The chemical problem at this site was its mixed character: arginines on the strands lay near a loop carrying both acidic and hydrophobic side chains, so an antibody had to accommodate opposite charges and nonpolar surface together. The target was a DUF4926 domain-containing protein from Methylobacterium. None of these antibodies was made or assayed, and both the structures and the effects on binding are predictions.

Target sequence: MSYDLVRQTHPGAPAVVGARVRHTPTGRLGRVAPAVPGLGALLRVRFEGEVLPCRVDPDSLVFETAALVTLPERRP

Starting Fv: VH: EVQLQQSGPELVQPGASVKISCKTSGYTFTSYAIHWVKQSHGKSLEWIGGINPGTGKTSYKQSFKDKATLTVDKSSSTAYMELNSLTSEDSAVYYCATSFFQYWGQGTLVTVSA VL: DILLTQSPAILSVSPGERVSFSCRASQSIFNAVHWFQQRINGSPRLLIEYASKLQSGIPSRFSGSGSGTDFTLTINSVESEDIADYYCQQDFDDPTTFGSGTKLEIK

Backbone model:
């Protein structure tokens, strides 16, 4: 499965598997998970605070820059 | 710096329960899910389940639903895993880890012996 | 559950050699594979996310490739501190699962 439908219907959406994203209504951070059957024009997002991925309206998501990951860089 | 500090090793008898702690520091506790992972001797890593520390909502691998109970204490930024009705098959090192497995606790050895 | 099969179980190489670790998924998982190092008595350490994305602080001698079902972790010039077990993990579908592991030995 792919996000081709999302790219067609929501061309500015962050429809890239593994991309860091922010949910604009809540400020929550996450990463785009791979598409699954039956998803339609939604994005699947693993939020940092959630155990399982959520199905999210693409218009509610924007790319987050890599520098905004809330965990510090790994240290020895 | 991010740290996940687990409680020390446990030596217990069959049928007992243990509660392992995972105290976090260096980040906002409620911002990241906490996952728990089992590693038996000579075996790979196995996901047990996870918890949303903000809501307390849990999800478990099916094989652990009757074995493990995950909780949090927001006031102390600590996650817990309780294992019940222990058998020798539960002898393992148990890890806590953050979302996306970027940071791990040091592990807690549980040994179940007569 | 998605099975990840790693081969071989043990790799034995000389310092400075190039080594590759194989991870094969029981179904297509796109690029949702991640690689971990675990030294003796240590916790797992994330090396690579999403097949090829090297984590900050990981030496550039480590790299990852692949998509679909076949994934490779490569160390282009093995060093003595690389003695460890290596695991792949998928988070394409729930529950997340880990591979069987490959032990790296240095001759």
């Amino acid at each position: 499965m792919s996000y081709d439908l999302v790219r067609q219907t929501h061309p500015g959406a962050p429809a890239v598997v593994g991309a860091r994203v922010r949910h604009t209504p809540t400020g929550r951070l996450g990463r785009v998970a791979p598409a699954v059957p039956g998803l339609g024009a939604l994005l699947r997002v693993r939020f940092e605070g959630e155990v399982l991925p959520c199905r999210v309206d693409p218009d509610s998501l924007v790319f987050e820059t890599a520098a905004l990951v809330t965990l510090p860089e790994r240290r020895p | 710096e991010v740290q996940l500090q687990q409680s020390g090793p446990e030596l217990v008898q069959p049928g007992a329960s243990v509660k392992i702690s995972c105290k976090t520091s260096g980040y906002t506790f409620t911002s990241y899910a906490i996952h728990w992972v089992k590693q038996s001797h000579g075996k790979s890593l196995e996901w047990i389940g996870g918890i949303n520390p903000g809501t307390g909502k849990t999800s478990y691998k099916q094989s652990f639903k009757d074995k493990a109970t995950l909780t949090v204490d927001k006031s102390s930024s600590t996650a817990y895993m309780e294992l019940n009705s222990l058998t020798s098959e539960d002898s393992a090192v148990y890890y806590c880890a953050t979302s996306f497995f970027q940071y791990w606790g040091q592990g807690t050895l549980v040994t179940v012996s007569a | 559950d998605i099975l990840l099969t790693q081969s071989p179980a043990i790799l034995s190489v000389s310092p400075g050699e190039r080594v590759s670790f194989s991870c094969r998924a029981s179904q297509s998982i796109f690029n949702a594979v991640h690689w971990f190092q675990q030294r003796i008595n240590g916790s797992p350490r994330l090396l690579i996310e999403y097949a090829s994305k090297l984590q900050s602080g990981i030496p550039s001698r480590f790299s990852g490739s692949g998509s679909g079902t076949d994934f490779t972790l490569t160390i282009n010039s093995v060093e003595s501190e690389d003695i460890a077990d290596y695991y792949c993990q998928q988070d394409f579908d729930d529950p997340t699962t880990f591979g069987s592991g490959t032990k790296l030995e240095i001759k």

H: and L: mark the antibody's heavy and light chains, each numbered sequentially, and residues without a prefix belong to the target. Each variant was built on and compared with the reference, meaning the best design up to that point.

The first variant combined H:Y32R, H:S59M and L:S56Y. H:Tyr32 in CDR-H1 had hydrogen-bonded to Glu48 and Thr70 and lain against Leu71, H:Ser59 had contacted Val51 and Leu52, and L:Ser56 had hydrogen-bonded to Glu73. Predicted affinity was essentially unchanged, and the starting design remained the reference. The arginine only grazed Glu48 and Gly49, the methionine kept serine's partners, and the tyrosine found none. Several contacts with Leu71 and Pro72 disappeared, while L:Lys53 gained a hydrogen bond to the Gly18 backbone, so losses and gains may have cancelled.

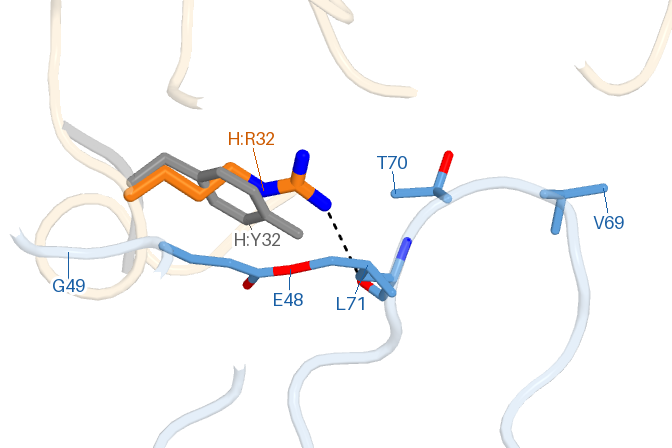
H:Y32R near Glu48, Gly49, Thr70 and Leu71, with the old side chain gray, the new one orange and target residues blue. Throughout, dashed lines are the polar contacts of just the one model drawn; the text follows the consensus of the predictions, so the two can differ.

L:N31D changed a CDR-L1 asparagine that just brushed Val17. Predicted affinity decreased sharply, and the substitution was dropped. No reliable binding pose emerged. A carboxylate beside nonpolar surface may be costly to desolvate, though so faint an original contact explains little.

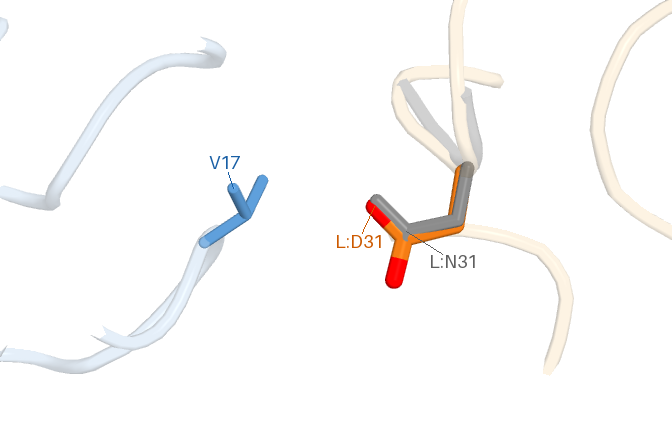
L:N31D beside Val17, with the variant overlaid on the earlier pose.

H:A33D altered a CDR-H1 alanine that shared a backbone hydrogen bond with Glu48 and rested against Gly49 and Val51. The result was a large decrease in predicted affinity, and alanine stayed. The complex could not be modelled with confidence. Aspartate would probably crowd this loop and bring negative charge close to Glu48 and Glu50.

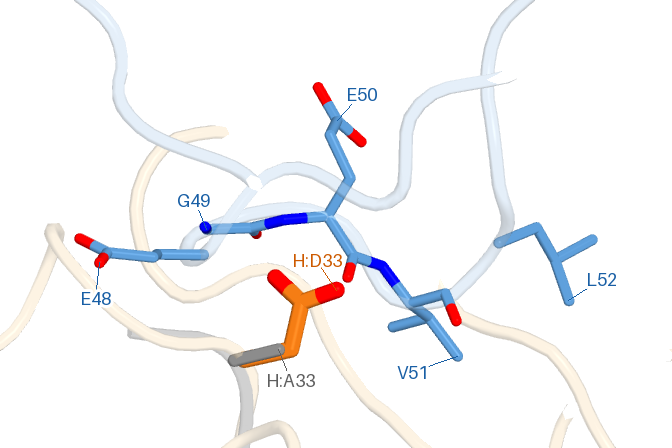
H:A33D overlaid on the earlier pose, with the loop from Glu48 to Leu52.

H:A33V put a branched, uncharged side chain at the same spot against Gly49 and Val51. Predicted affinity again decreased steeply, leaving the reference in place. With no dependable pose for valine either, size seemed the shared problem: backbones close enough to hydrogen-bond may leave room for little beyond a methyl group.

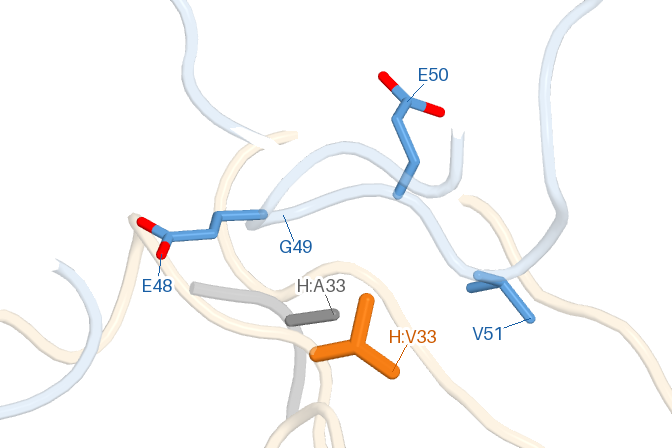
H:A33V with Glu48, Gly49, Glu50 and Val51.

H:Y27H replaced a CDR-H1 tyrosine that leaned on Leu71. Predicted affinity increased, and this variant became the reference. Histidine made no lasting target contact, and H:Tyr103 lost its interactions with Pro72 and Arg74. These changes did not explain the gain, but they suggested that contacts with the target's C-terminal tail were dispensable.

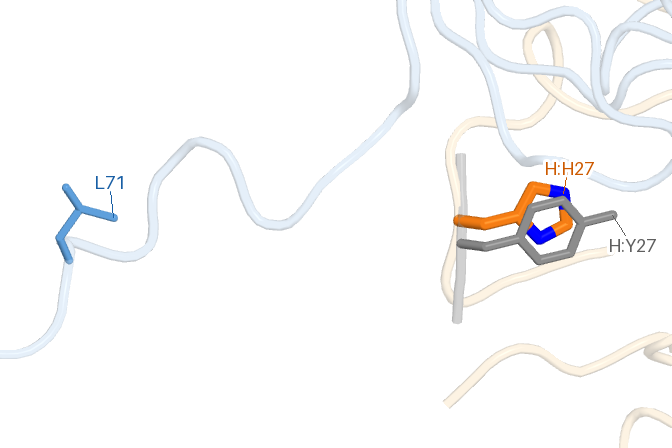
H:Y27H near Leu71.

Next came H:Y32K, L:A32V and L:Q55A together. By then H:Tyr32 simply lay against Glu48, L:Ala32 contacted Pro34, and L:Gln55 had no steady partner. The trio increased predicted affinity, and all three were carried forward. The lysine formed a salt bridge with Glu48, the valine lightly touched Val17 and Pro34, and the alanine made no consistent contact. The pose shifted, costing the backbone hydrogen bonds from L:Asp91 to Arg46 and from L:Phe92 to Arg44. The new charge pair was a plausible contributor, but no substitution was tested alone.

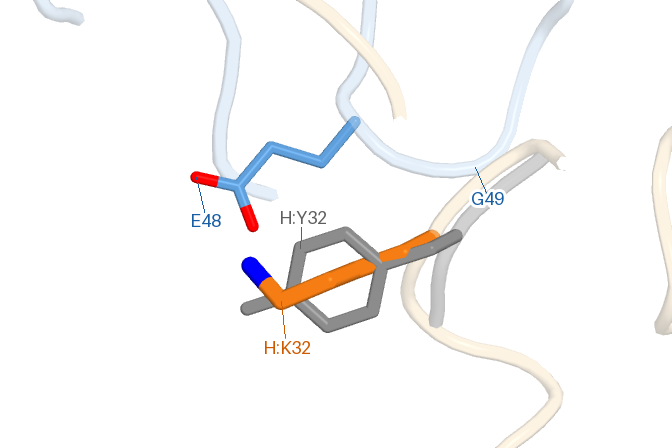
H:Y32K with Glu48 and Gly49.

L:Y50R exchanged the CDR-L2 tyrosine that sat against Gly18 and Arg31. A large decrease in predicted affinity followed, so tyrosine was retained. The arginine contacted Gly18 and Ala19 instead. Some new contacts appeared elsewhere, but H:Ala33 and H:His35 lost their hold on Val51. Replacing a ring beside Arg31 with another positive charge may have unsettled the wider interface.

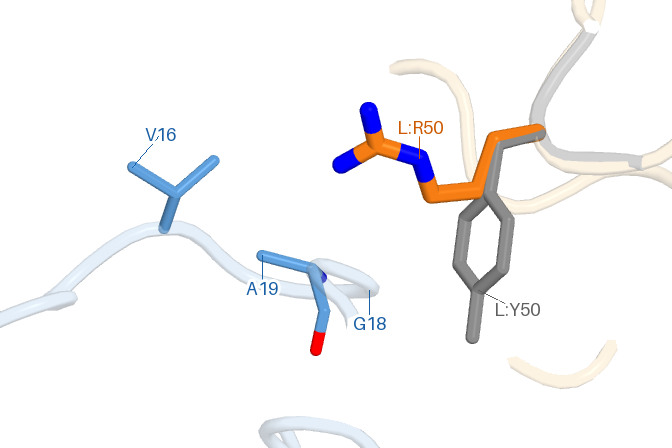
L:Y50R with Val16, Gly18 and Ala19, the old binder overlaid on the new pose.

L:F30E swapped out a CDR-L1 phenylalanine that packed against Val17. Predicted affinity increased, and the glutamate joined the reference. It only skimmed Met1 and Val17, so no new interaction accounted for the improvement. Perhaps the bulky ring had fitted this edge poorly.

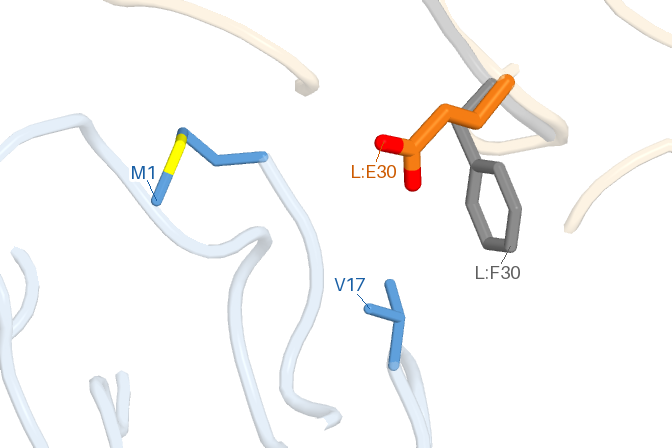
L:F30E near Met1 and Val17.

In L:F92L, the outgoing residue was a CDR-L3 phenylalanine resting on Pro34. Predicted affinity decreased substantially, and the variant was set aside. Leucine still reached Pro34, but L:Tyr50 lost Arg31 and L:Asp94 lost its salt bridge to Arg46. Aromatic rings pack well on proline, and this one may have positioned the light chain for those other contacts.

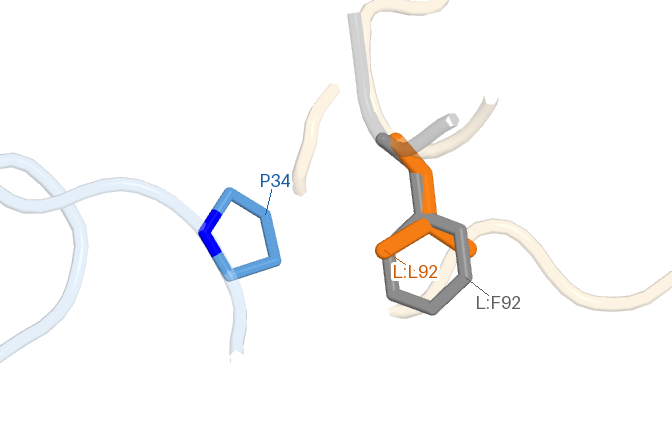
L:F92L against Pro34.

H:T30E changed a CDR-H1 threonine that was barely within reach of Gly49. Predicted affinity held about level, and the reference stood. Glutamate made the same marginal contact, consistent with a position facing mostly solvent.

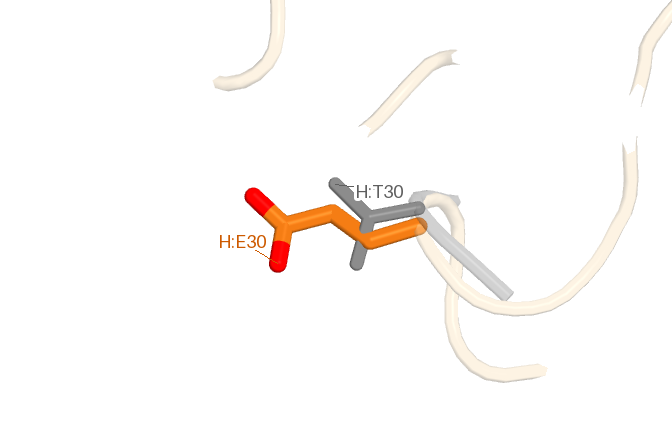
H:T30E, with no target residue close enough to be drawn.

L:N31A returned to the asparagine that grazed Val17. There was no appreciable change in predicted affinity, and asparagine was kept. Alanine had no persistent contact. The amide therefore seemed to contribute little, and the earlier aspartate result more likely reflected the added charge.

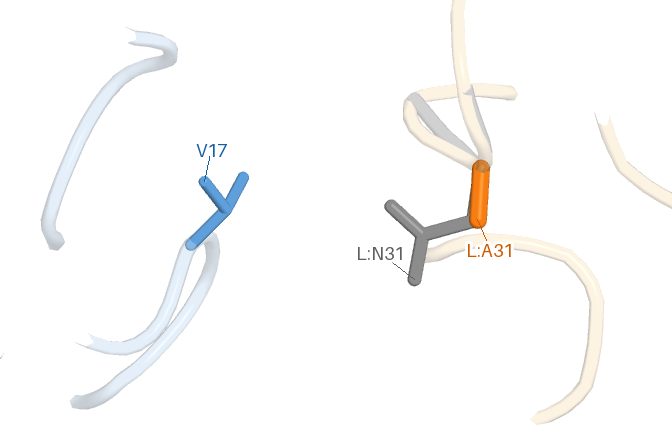
L:N31A beside Val17.

L:E30I replaced the glutamate lightly touching Met1 and Val17. Predicted affinity stayed much the same, so glutamate remained. Isoleucine did not engage the target steadily. Since acidic and aliphatic residues performed alike, the earlier gain here probably came from removing phenylalanine.

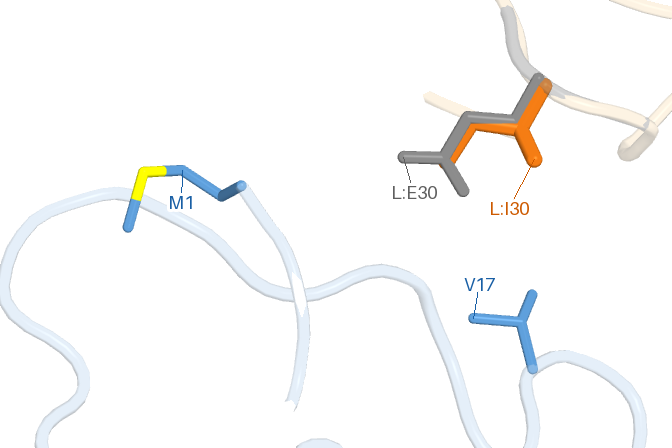
L:E30I near Met1 and Val17.

L:Y50L put an aliphatic residue in place of the ring lying on Gly18 and Arg31. This greatly decreased predicted affinity and was not adopted. Leucine kept Gly18 but, like arginine before it, lost Arg31. That pointed to a role for the flat aromatic face, which can interact favorably with an arginine side chain.

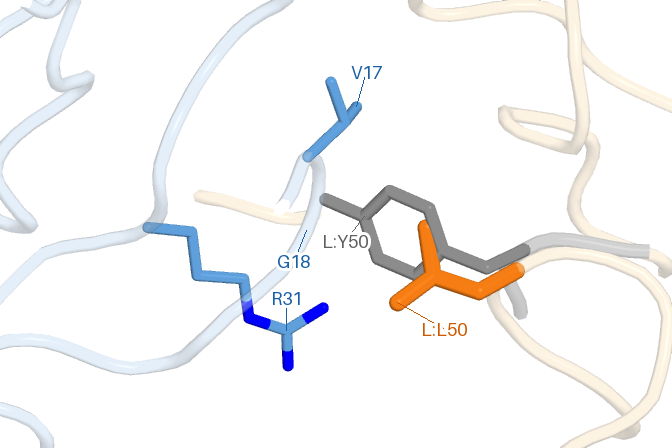
L:Y50L with Val17, Gly18 and Arg31.

Another variant joined H:S59F, L:V32I and L:Y50F. The serine had contacted Val51 and Leu52, the valine had brushed Val17 and Pro34, and the tyrosine had covered Gly18 and Arg31. Predicted affinity decreased by a wide margin, and none was kept. All three replacements retained those partners, with isoleucine packing more fully, so the contacts offered no explanation. Added bulk or the missing hydroxyl could have been responsible.

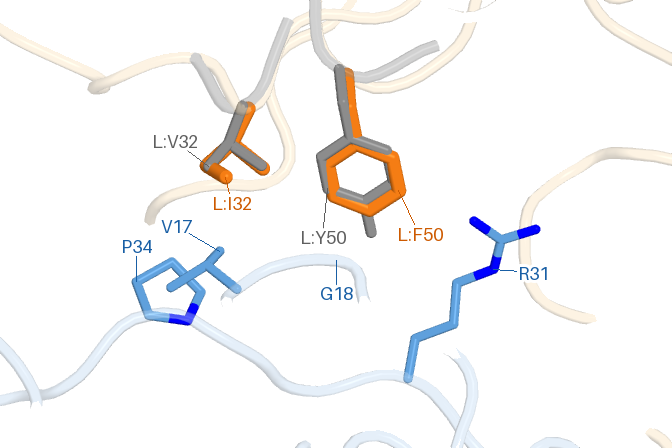
L:Y50F and L:V32I with Val17, Gly18, Arg31 and Pro34.

H:F100T, L:N31L and L:Y50H were also tried as a set. H:Phe100 in CDR-H3 had packed against Arg31, Arg46 and Glu48, L:Asn31 had grazed Val17, and L:Tyr50 had lain on Gly18 and Arg31. The decrease in predicted affinity was large, and the reference was unchanged. No trustworthy pose was obtained. Altering both rings around Arg31 was a likely cause, although the individual effects could not be separated.

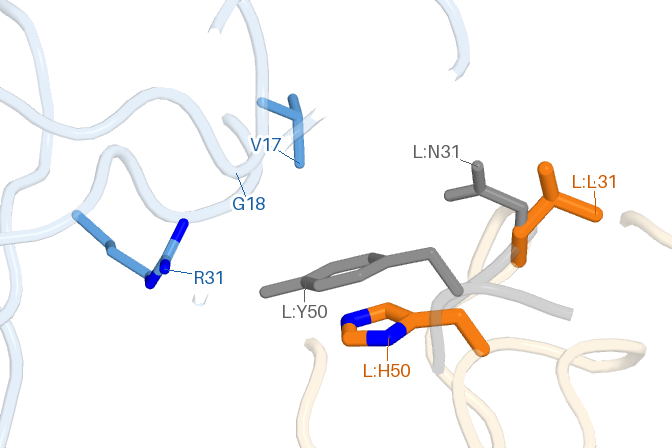
L:Y50H and L:N31L with Val17, Gly18 and Arg31.

The best design overall carried H:Y27H, H:Y32K, L:F30E, L:A32V and L:Q55A. Its predicted affinity was far higher than that of the start, and its interface was modelled with confidence.

Final Fv: VH: EVQLQQSGPELVQPGASVKISCKTSGHTFTSKAIHWVKQSHGKSLEWIGGINPGTGKTSYKQSFKDKATLTVDKSSSTAYMELNSLTSEDSAVYYCATSFFQYWGQGTLVTVSA VL: DILLTQSPAILSVSPGERVSFSCRASQSIENVVHWFQQRINGSPRLLIEYASKLASGIPSRFSGSGSGTDFTLTINSVESEDIADYYCQQDFDDPTTFGSGTKLEIK

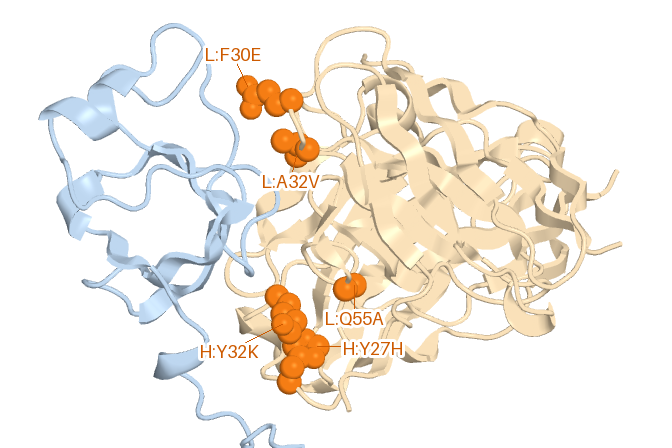
The final complex, with the target pale blue, the binder pale orange and the side chains that differ from the start as orange spheres.

The predictions favored a close grip on the loop from Glu48 to Leu52. That meant a small alanine at H:33, backbone hydrogen bonds from H:Ser31 and H:Ala33, polar contacts from H:Asn52 and H:Ser99, and H:His35, H:Trp47 and H:Ser59 around Val51. Charges were paired, with L:Glu49 meeting Arg31, L:Asp91 and L:Asp94 meeting Arg46, and H:Lys32 meeting Glu48, though the lysine's own benefit was never isolated.

They also favored tyrosine at L:50 against Arg31 and phenylalanine at L:92 against Pro34. H:Phe100 looked worth preserving too, on less direct evidence. The things to avoid were larger side chains at H:33, aspartate at L:31, phenylalanine at L:30 and loss of those central rings. Contacts with the target's C-terminal tail appeared unnecessary.